Scientist: The target is a DUF952 domain-containing protein from an Actinomycetes bacterium: MAVVLHLMPAAAWSALADGEPITNASLDTEGFIHCTDEPRVMLLVANAFYTSLPGAFIVARVDTDRLTSRCVWEAPAHISDTGQALAPQFPHVYGPIDRVAVIGTQAMVRDETGAFVGYESVAK

The starting design is a 67-residue minibinder: MSDKKLEEMKEMRFAYIMMSLLEPQISKFLQAIDQTDDPDELEKIEKKYNKGVKELRKRKKKYLEEQ

Computed backbone of the complex, before any changes:
């Protein structure tokens, strides 16, 4: 079982109907949804593009064995052939992420500037 | 829908579609930090990554102005 991570607004997660899969614009433009498989890498993603957006963000934990869409680890585009062979890969989900594949969510912690500084601890 | 809310939706759309440009920046950064323990080299690698991300954020500003 491989678990991959997908970043999304908490409000968008809460707005999903029962059984509604996760979709976003990258499906239309690239044919797949971007994920990561390391929490530290997700912090890099969050801090690159999401700090100016208000509100809470969650990381969806996705069990790839429960997906109906293909999940493929691929090197990033536009890296040289030699660089692609050595480059860390990213999981890409070629289709919607099934709601049943989301086995948990974890809220991200932001500071007063909007920067992402970690993940909310599980209390209790 | 308010103008602020629409702007936030466009920014969110940008973030999702621009992951293809961010991934190589992260991949190069991770690969580079694995190849050295020298603090001076690590600082240079971090500055290069931050500069690359800053350039991608400038593209966001142009994207939002064109929408």
């Amino acid at each position: 079982m491989a678990v991959v991570l997908h970043l999304m607004p908490a409000a968008a997660w809460s707005a999903l109907a029962d059984g509604e899969p996760i979709t976003n614009a990258s499906l239309d433009t690239e044919g797949f949804i971007h994920c990561t498989d390391e929490p530290r890498v997700m912090l890099l993603v969050a801090n690159a593009f999401y700090t100016s957006l208000p509100g809470a963000f969650i990381v969806a934990r996705v069990d790839t064995d429960r997906l109906t869409s293909r999940c493929v680890w691929e090197a990033p585009a536009h890296i040289s052939d030699t660089g692609q062979a050595l480059a860390p890969q990213f999981p890409h989900v070629y289709g919607p992420i099934d709601r049943v594949a989301v086995i948990g969510t974890q809220a991200m912690v932001r500071d007063e500037t909007g920067a992402f500084v970690g993940y909310e601890s599980v209390a209790k | 829908m308010s103008d602020k809310k629409l702007e936030e939706m466009k920014e969110m759309r940008f973030a999702y579609i621009m992951m293809s440009l961010l991934e190589p920046q992260i991949s190069k950064f991770l690969q580079a930090i694995d190849q050295t323990d020298d603090p001076d080299e690590l600082e240079k690698i971090e500055k290069k990554y931050n500069k690359g991300v800053k350039e991608l954020r400038k593209r966001k500003k142009k994207y939002l102005e064109e929408q």

Where do they meet?

Colleague: The binder's first helix runs past target residues N24, A25, H34, H92 and P76. Both binder helices meet the target's stretch from L44 to F49. Every structure and binding outcome we discuss is computed, not measured.

Scientist: The first trial is E11->Y. Binder E11 hydrogen-bonds to target S52 and rests against L53. Is complex formation favoured or disfavoured?

Colleague: Disfavoured, in the prediction. Tyrosine keeps L53, touches F49 and bonds to its backbone, but target S52 loses its hydrogen bonds to both this position and binder K60. Those polar links may be worth more than the added ring.

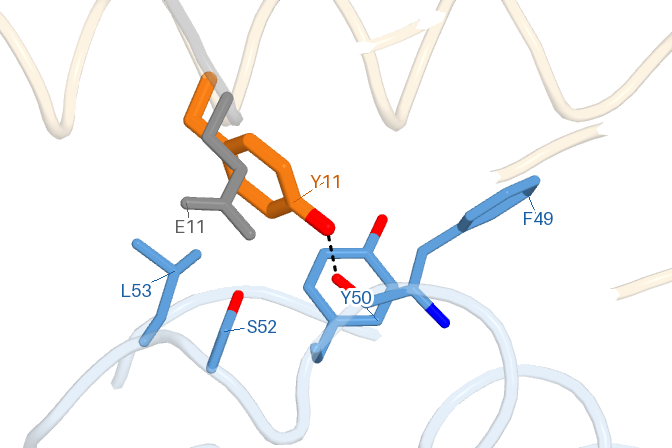
E11->Y near target F49, Y50, S52 and L53, with the old side chain gray, the new one orange and target residues blue. Throughout, dashed lines are the polar contacts of just the one model drawn; only those that persist from model to model count as bonds in the text.

Scientist: What is the verdict on Y16->W with L22->P? Binder Y16 touches target N24, while L22 lies against V45, A48 and F49.

Colleague: Predicted to be severely detrimental, with no reliable placement of the binder. Proline could disrupt the helix and tryptophan could crowd its neighbours, but the pair doesn't separate those effects.

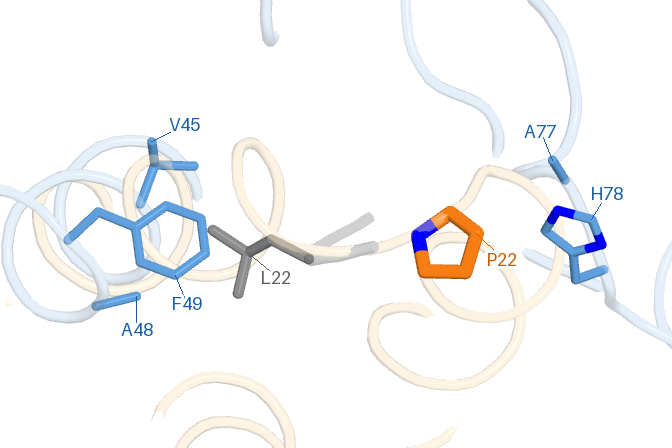
L22->P, overlaid on the earlier pose, with target V45, A48, F49, A77 and H78.

Scientist: Take E23->D with S27->D. Binder E23 hydrogen-bonds to target H34 and H92 and touches P76 and F90. S27 touches P76 and bonds to P88's backbone. Stronger binder, weaker binder or no change?

Colleague: A far weaker predicted binder, whose position is uncertain. Aspartate at 23 may be too short to reach both histidines, while at 27 it would put charge beside nonpolar prolines. Either could be responsible.

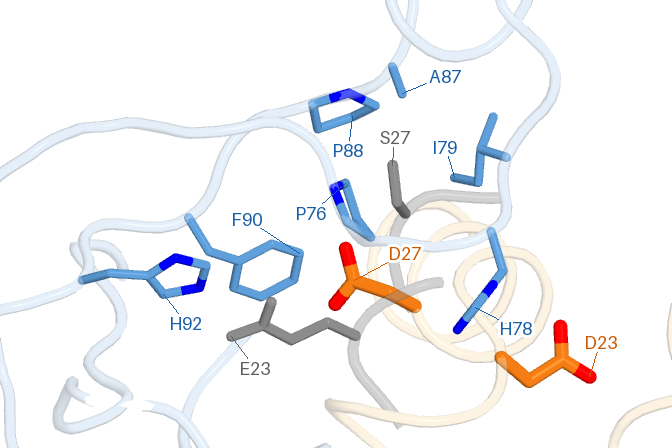
E23->D and S27->D, overlaid on the earlier pose, with target P76, P88, F90 and H92.

Scientist: Does Y16->E favour or disfavour the complex? The binder's tyrosine touches only target N24.

Colleague: The prediction favours it, making this the current lead. Glutamate keeps N24, reaches A25 and hydrogen-bonds to its backbone, so a flexible acceptor seems to suit this polar spot. Elsewhere, binder E23 settles closer against H34 and R57 gains F49, while E8 loses L53 and S27 loses its bond to P88.

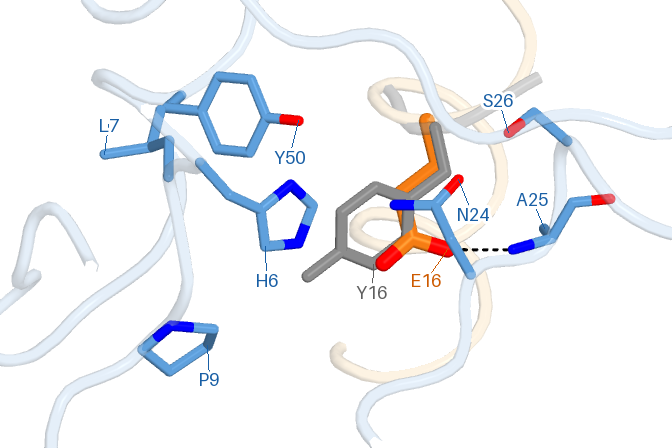
Y16->E beside target N24, A25, S26 and Y50.

Scientist: Your verdict on E23->Y? In the current lead, binder E23 bonds to target H34 and H92 and also lies against P76 and F90.

Colleague: Severely detrimental as modelled, and no dependable pose emerges. This swap stands alone, so position 23 itself matters. A bulky, neutral ring probably cannot replace a carboxylate bridging two histidines.

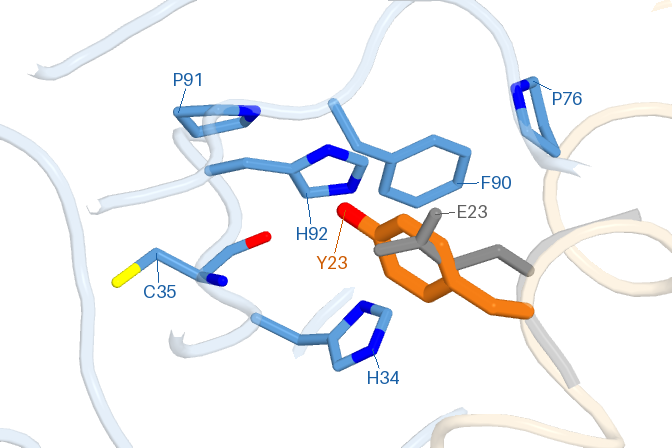
E23->Y, overlaid on the earlier pose, with target H34, P76, F90 and H92.

Scientist: How would you sort M12->L with S27->A: stronger, weaker or unchanged? Binder M12 touches target P9, Y50 and F57, and S27 touches P76.

Colleague: Stronger, by prediction, so both swaps join E16 in the current lead. Leucine keeps P9 and Y50 and trades F57 for L53. Alanine nestles against P76, I79 and P88. Both form helices well and suit nonpolar surroundings, but neither can take the credit alone.

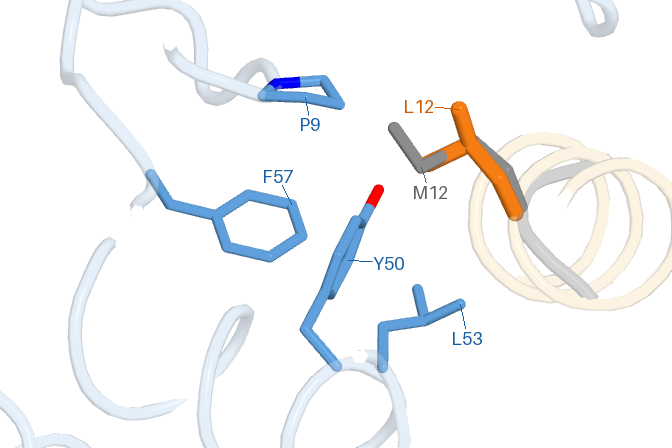
M12->L among target P9, Y50, L53 and F57.

Scientist: Binder Q31 now rests on target P88. Is the complex favoured or disfavoured by Q31->F?

Colleague: Neither; predicted formation is about the same, so glutamine stays. The ring touches L86 instead, and binder P24 gains I79. One peripheral contact may simply replace another.

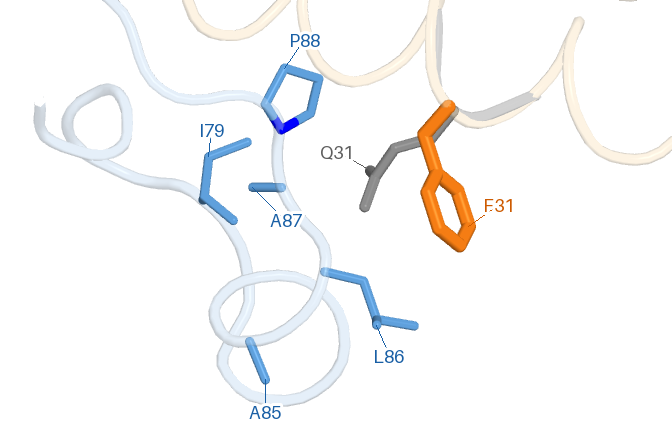
Q31->F near target I79, L86 and P88.

Scientist: And the verdict on E16->D? Binder E16 touches target N24 and A25 and bonds to A25's backbone.

Colleague: Computed as neutral, so we keep glutamate. Aspartate gives up A25 but hydrogen-bonds to N24 and Y50. The shorter acid apparently compensates by finding other donors.

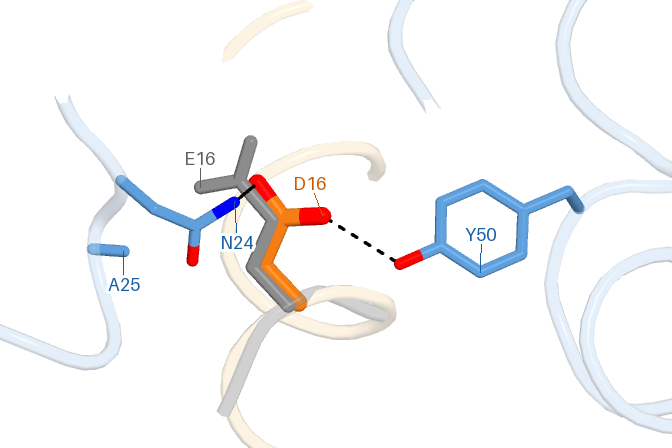
E16->D with target N24, A25 and Y50.

Scientist: K5->E reverses a binder charge that has no lasting contact with the target. Stronger, weaker or no change?

Colleague: No real change is expected, and lysine stays. Glutamate doesn't engage the target either, which probably explains the indifference.

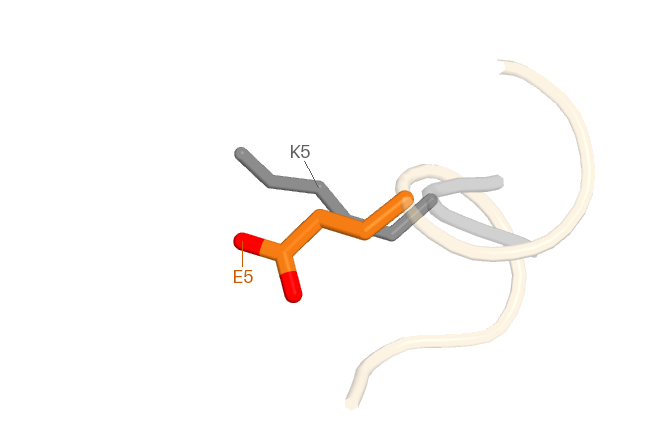
K5->E, with no target residue close enough to draw.

Scientist: Do P24->I and D40->K together favour the complex or disfavour it? Binder P24 touches target P76, while D40, on the second helix, makes no steady contact.

Colleague: Neither, in the model, and neither swap is kept. Isoleucine holds P76 and adds H78, while K40 stays clear. Binder E8 gains L53 and M19 gains Y50, but R57 loses F49. Removing a helical proline might be expected to help, yet this pair shows no net gain.

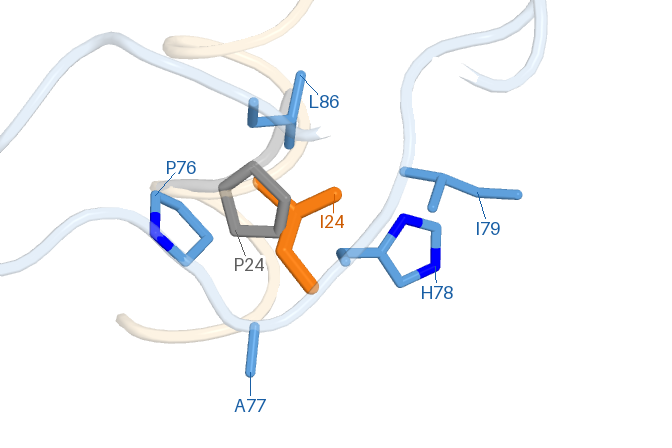
P24->I beside target P76, H78 and I79.

Scientist: What verdict does R57->K get? Binder R57 hydrogen-bonds to the backbone of target N47 and A48 and leans on F49.

Colleague: Neutral in the prediction, so arginine remains. Lysine drops those bonds but lies against A48 and F49. Binder P24 gains I79, and Q31 bonds to the backbone of S80. Arginine's bonds seem dispensable, or else these gains offset them.

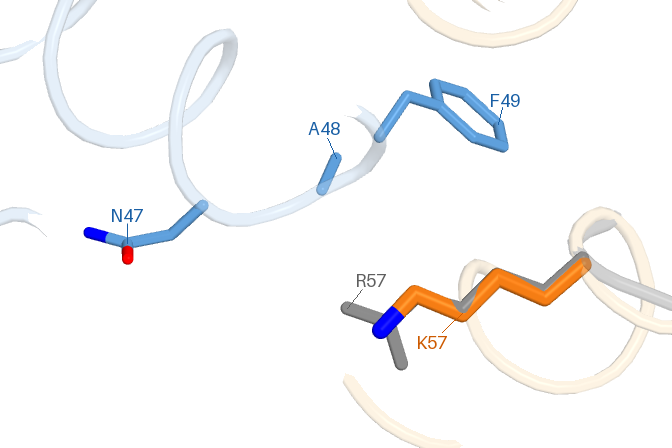
R57->K alongside target N47, A48 and F49.

Scientist: Binder A15 sits against target F49 and Y50. Is A15->P stronger, weaker or unchanged?

Colleague: Much weaker, the model predicts. Proline touches both rings, but binder E8 loses P54, L12 loses Y50 and I17 loses T29. Lacking a backbone amide hydrogen, proline probably distorts the helix and shifts neighbours on both sides.

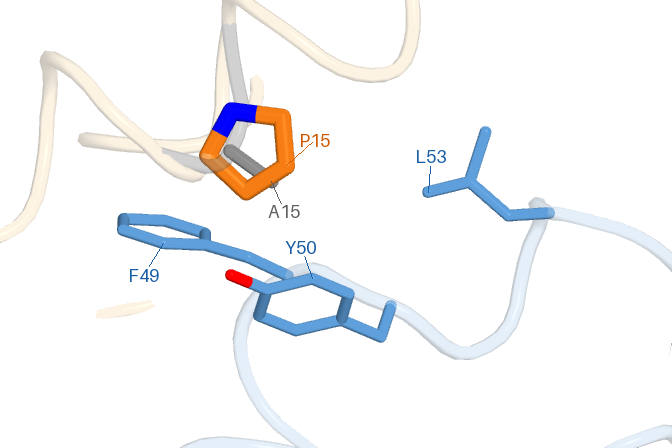
A15->P with target F49, Y50 and L53.

Scientist: Is formation favoured or disfavoured by L22->V? Binder L22 spans target V45, A48 and F49.

Colleague: Strongly disfavoured, computationally. Valine reaches only F49. Binder I26 shifts from V41 to V45, R57 loses F49, and K60 picks up a bond to F49's backbone. Leucine's length seems necessary to fill this hydrophobic patch, and valine is also a poorer helix former.

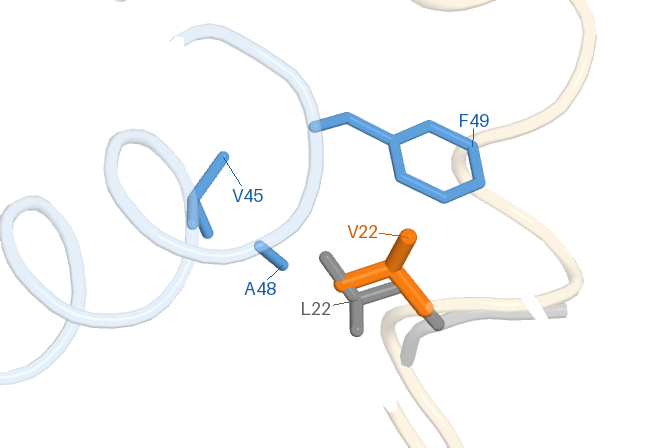
L22->V facing target V45, A48 and F49.

Scientist: What is the verdict on Q31->L, where the binder's glutamine touches target P88?

Colleague: The predicted effect is neutral, and Q31 stays. Leucine touches the same proline. With phenylalanine also making little difference, extra hydrophobicity seems to earn nothing here.

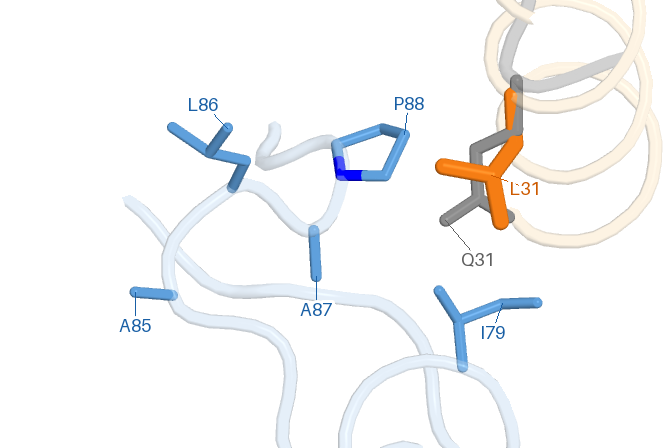
Q31->L near target I79, L86 and P88.

Scientist: Sort E16->H for me: stronger, weaker or no change? It replaces the binder glutamate that touches target N24 and bonds to A25's backbone.

Colleague: Far weaker in the prediction. Histidine retains only N24. Binder S20 gains a hydrogen bond to H34, but E23 fits less closely against that histidine. Both acids form hydrogen bonds from position 16, while tyrosine and histidine don't, which suggests this spot prefers a carboxylate to a ring.

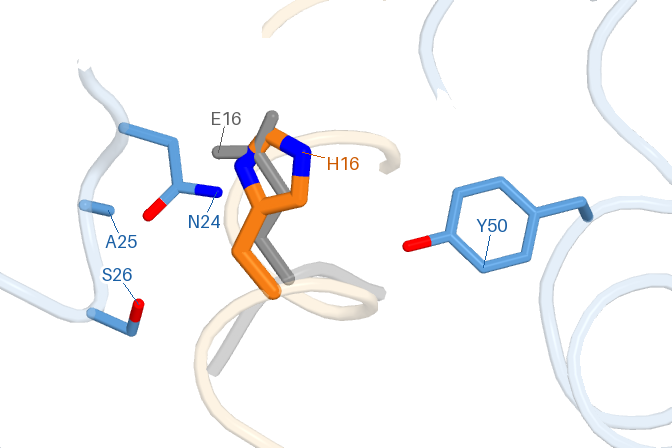
E16->H beside target N24, A25, S26 and Y50.

Scientist: Binder V53, on the second helix, touches target A48. Does V53->I favour or disfavour the complex?

Colleague: It is predicted to disfavour it. Isoleucine still touches A48, but binder I26 moves from V41 to V45 and R57 loses F49. The extra carbon may nudge a snug junction out of place, though the contacts don't establish that.

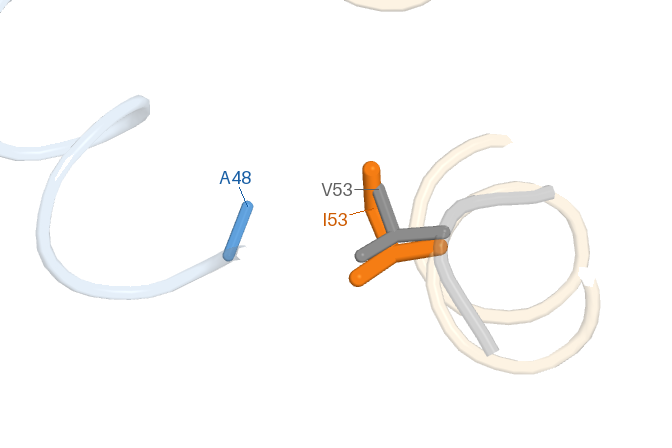
V53->I next to target A48.

Scientist: Your verdict on L12->A? Binder L12 lies among target P9, Y50 and L53.

Colleague: Detrimental, as computed. Alanine only grazes L53 and loses the other two. Methionine and leucine both reach into this nonpolar cluster, so a lone methyl group probably leaves it underfilled.

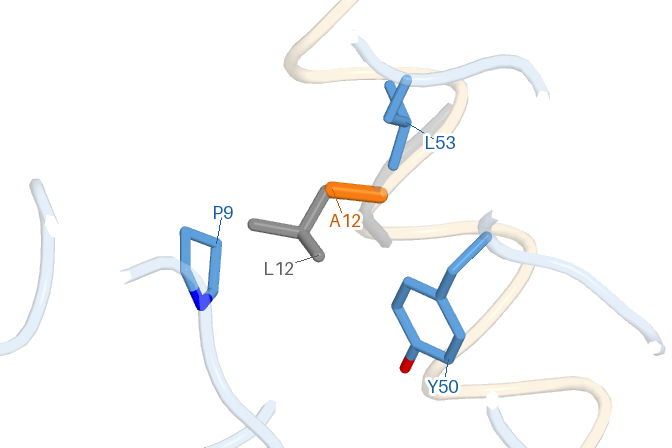
L12->A with target P9, Y50 and L53.

Scientist: Which design comes out best overall?

Colleague: The one carrying M12->L, Y16->E and S27->A. It is predicted to bind far better than the start, with a confidently modelled interface: MSDKKLEEMKELRFAEIMMSLLEPQIAKFLQAIDQTDDPDELEKIEKKYNKGVKELRKRKKKYLEEQ

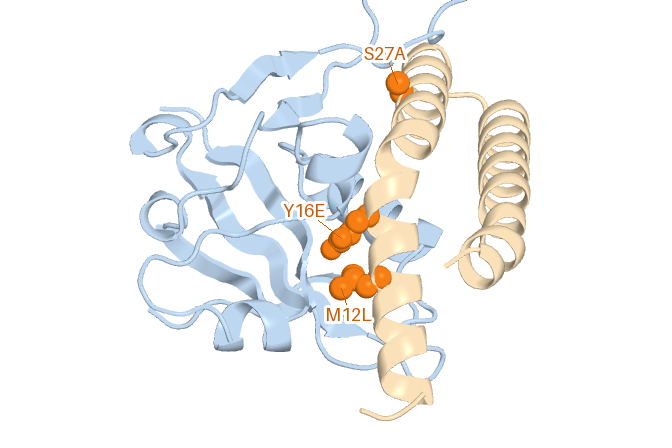
The whole final complex, with the target pale blue, the binder pale orange and the side chains changed from the start as orange spheres.

Scientist: So what does this target want from a binder?

Colleague: The predictions favour an intact first helix combining well-placed acids with fitted nonpolar side chains. Binder E23 bridges target H34 and H92, glutamate or aspartate at 16 bonds near N24, and E11 bonds to S52. Leucine at 22 covers V45, A48 and F49, while position 12 needs a sizeable hydrophobic side chain for P9 and Y50. Alanine suits 15, and valine suits 53. Alanine also fits at 27, though it is tested only alongside L12.

They argue against rings at 11, 16 and 23, proline at 15, shortening the leucines at 12 or 22, and enlarging 53. Positions 5, 24, 31, 40 and 57 tolerate the swaps tried, with no predicted gain.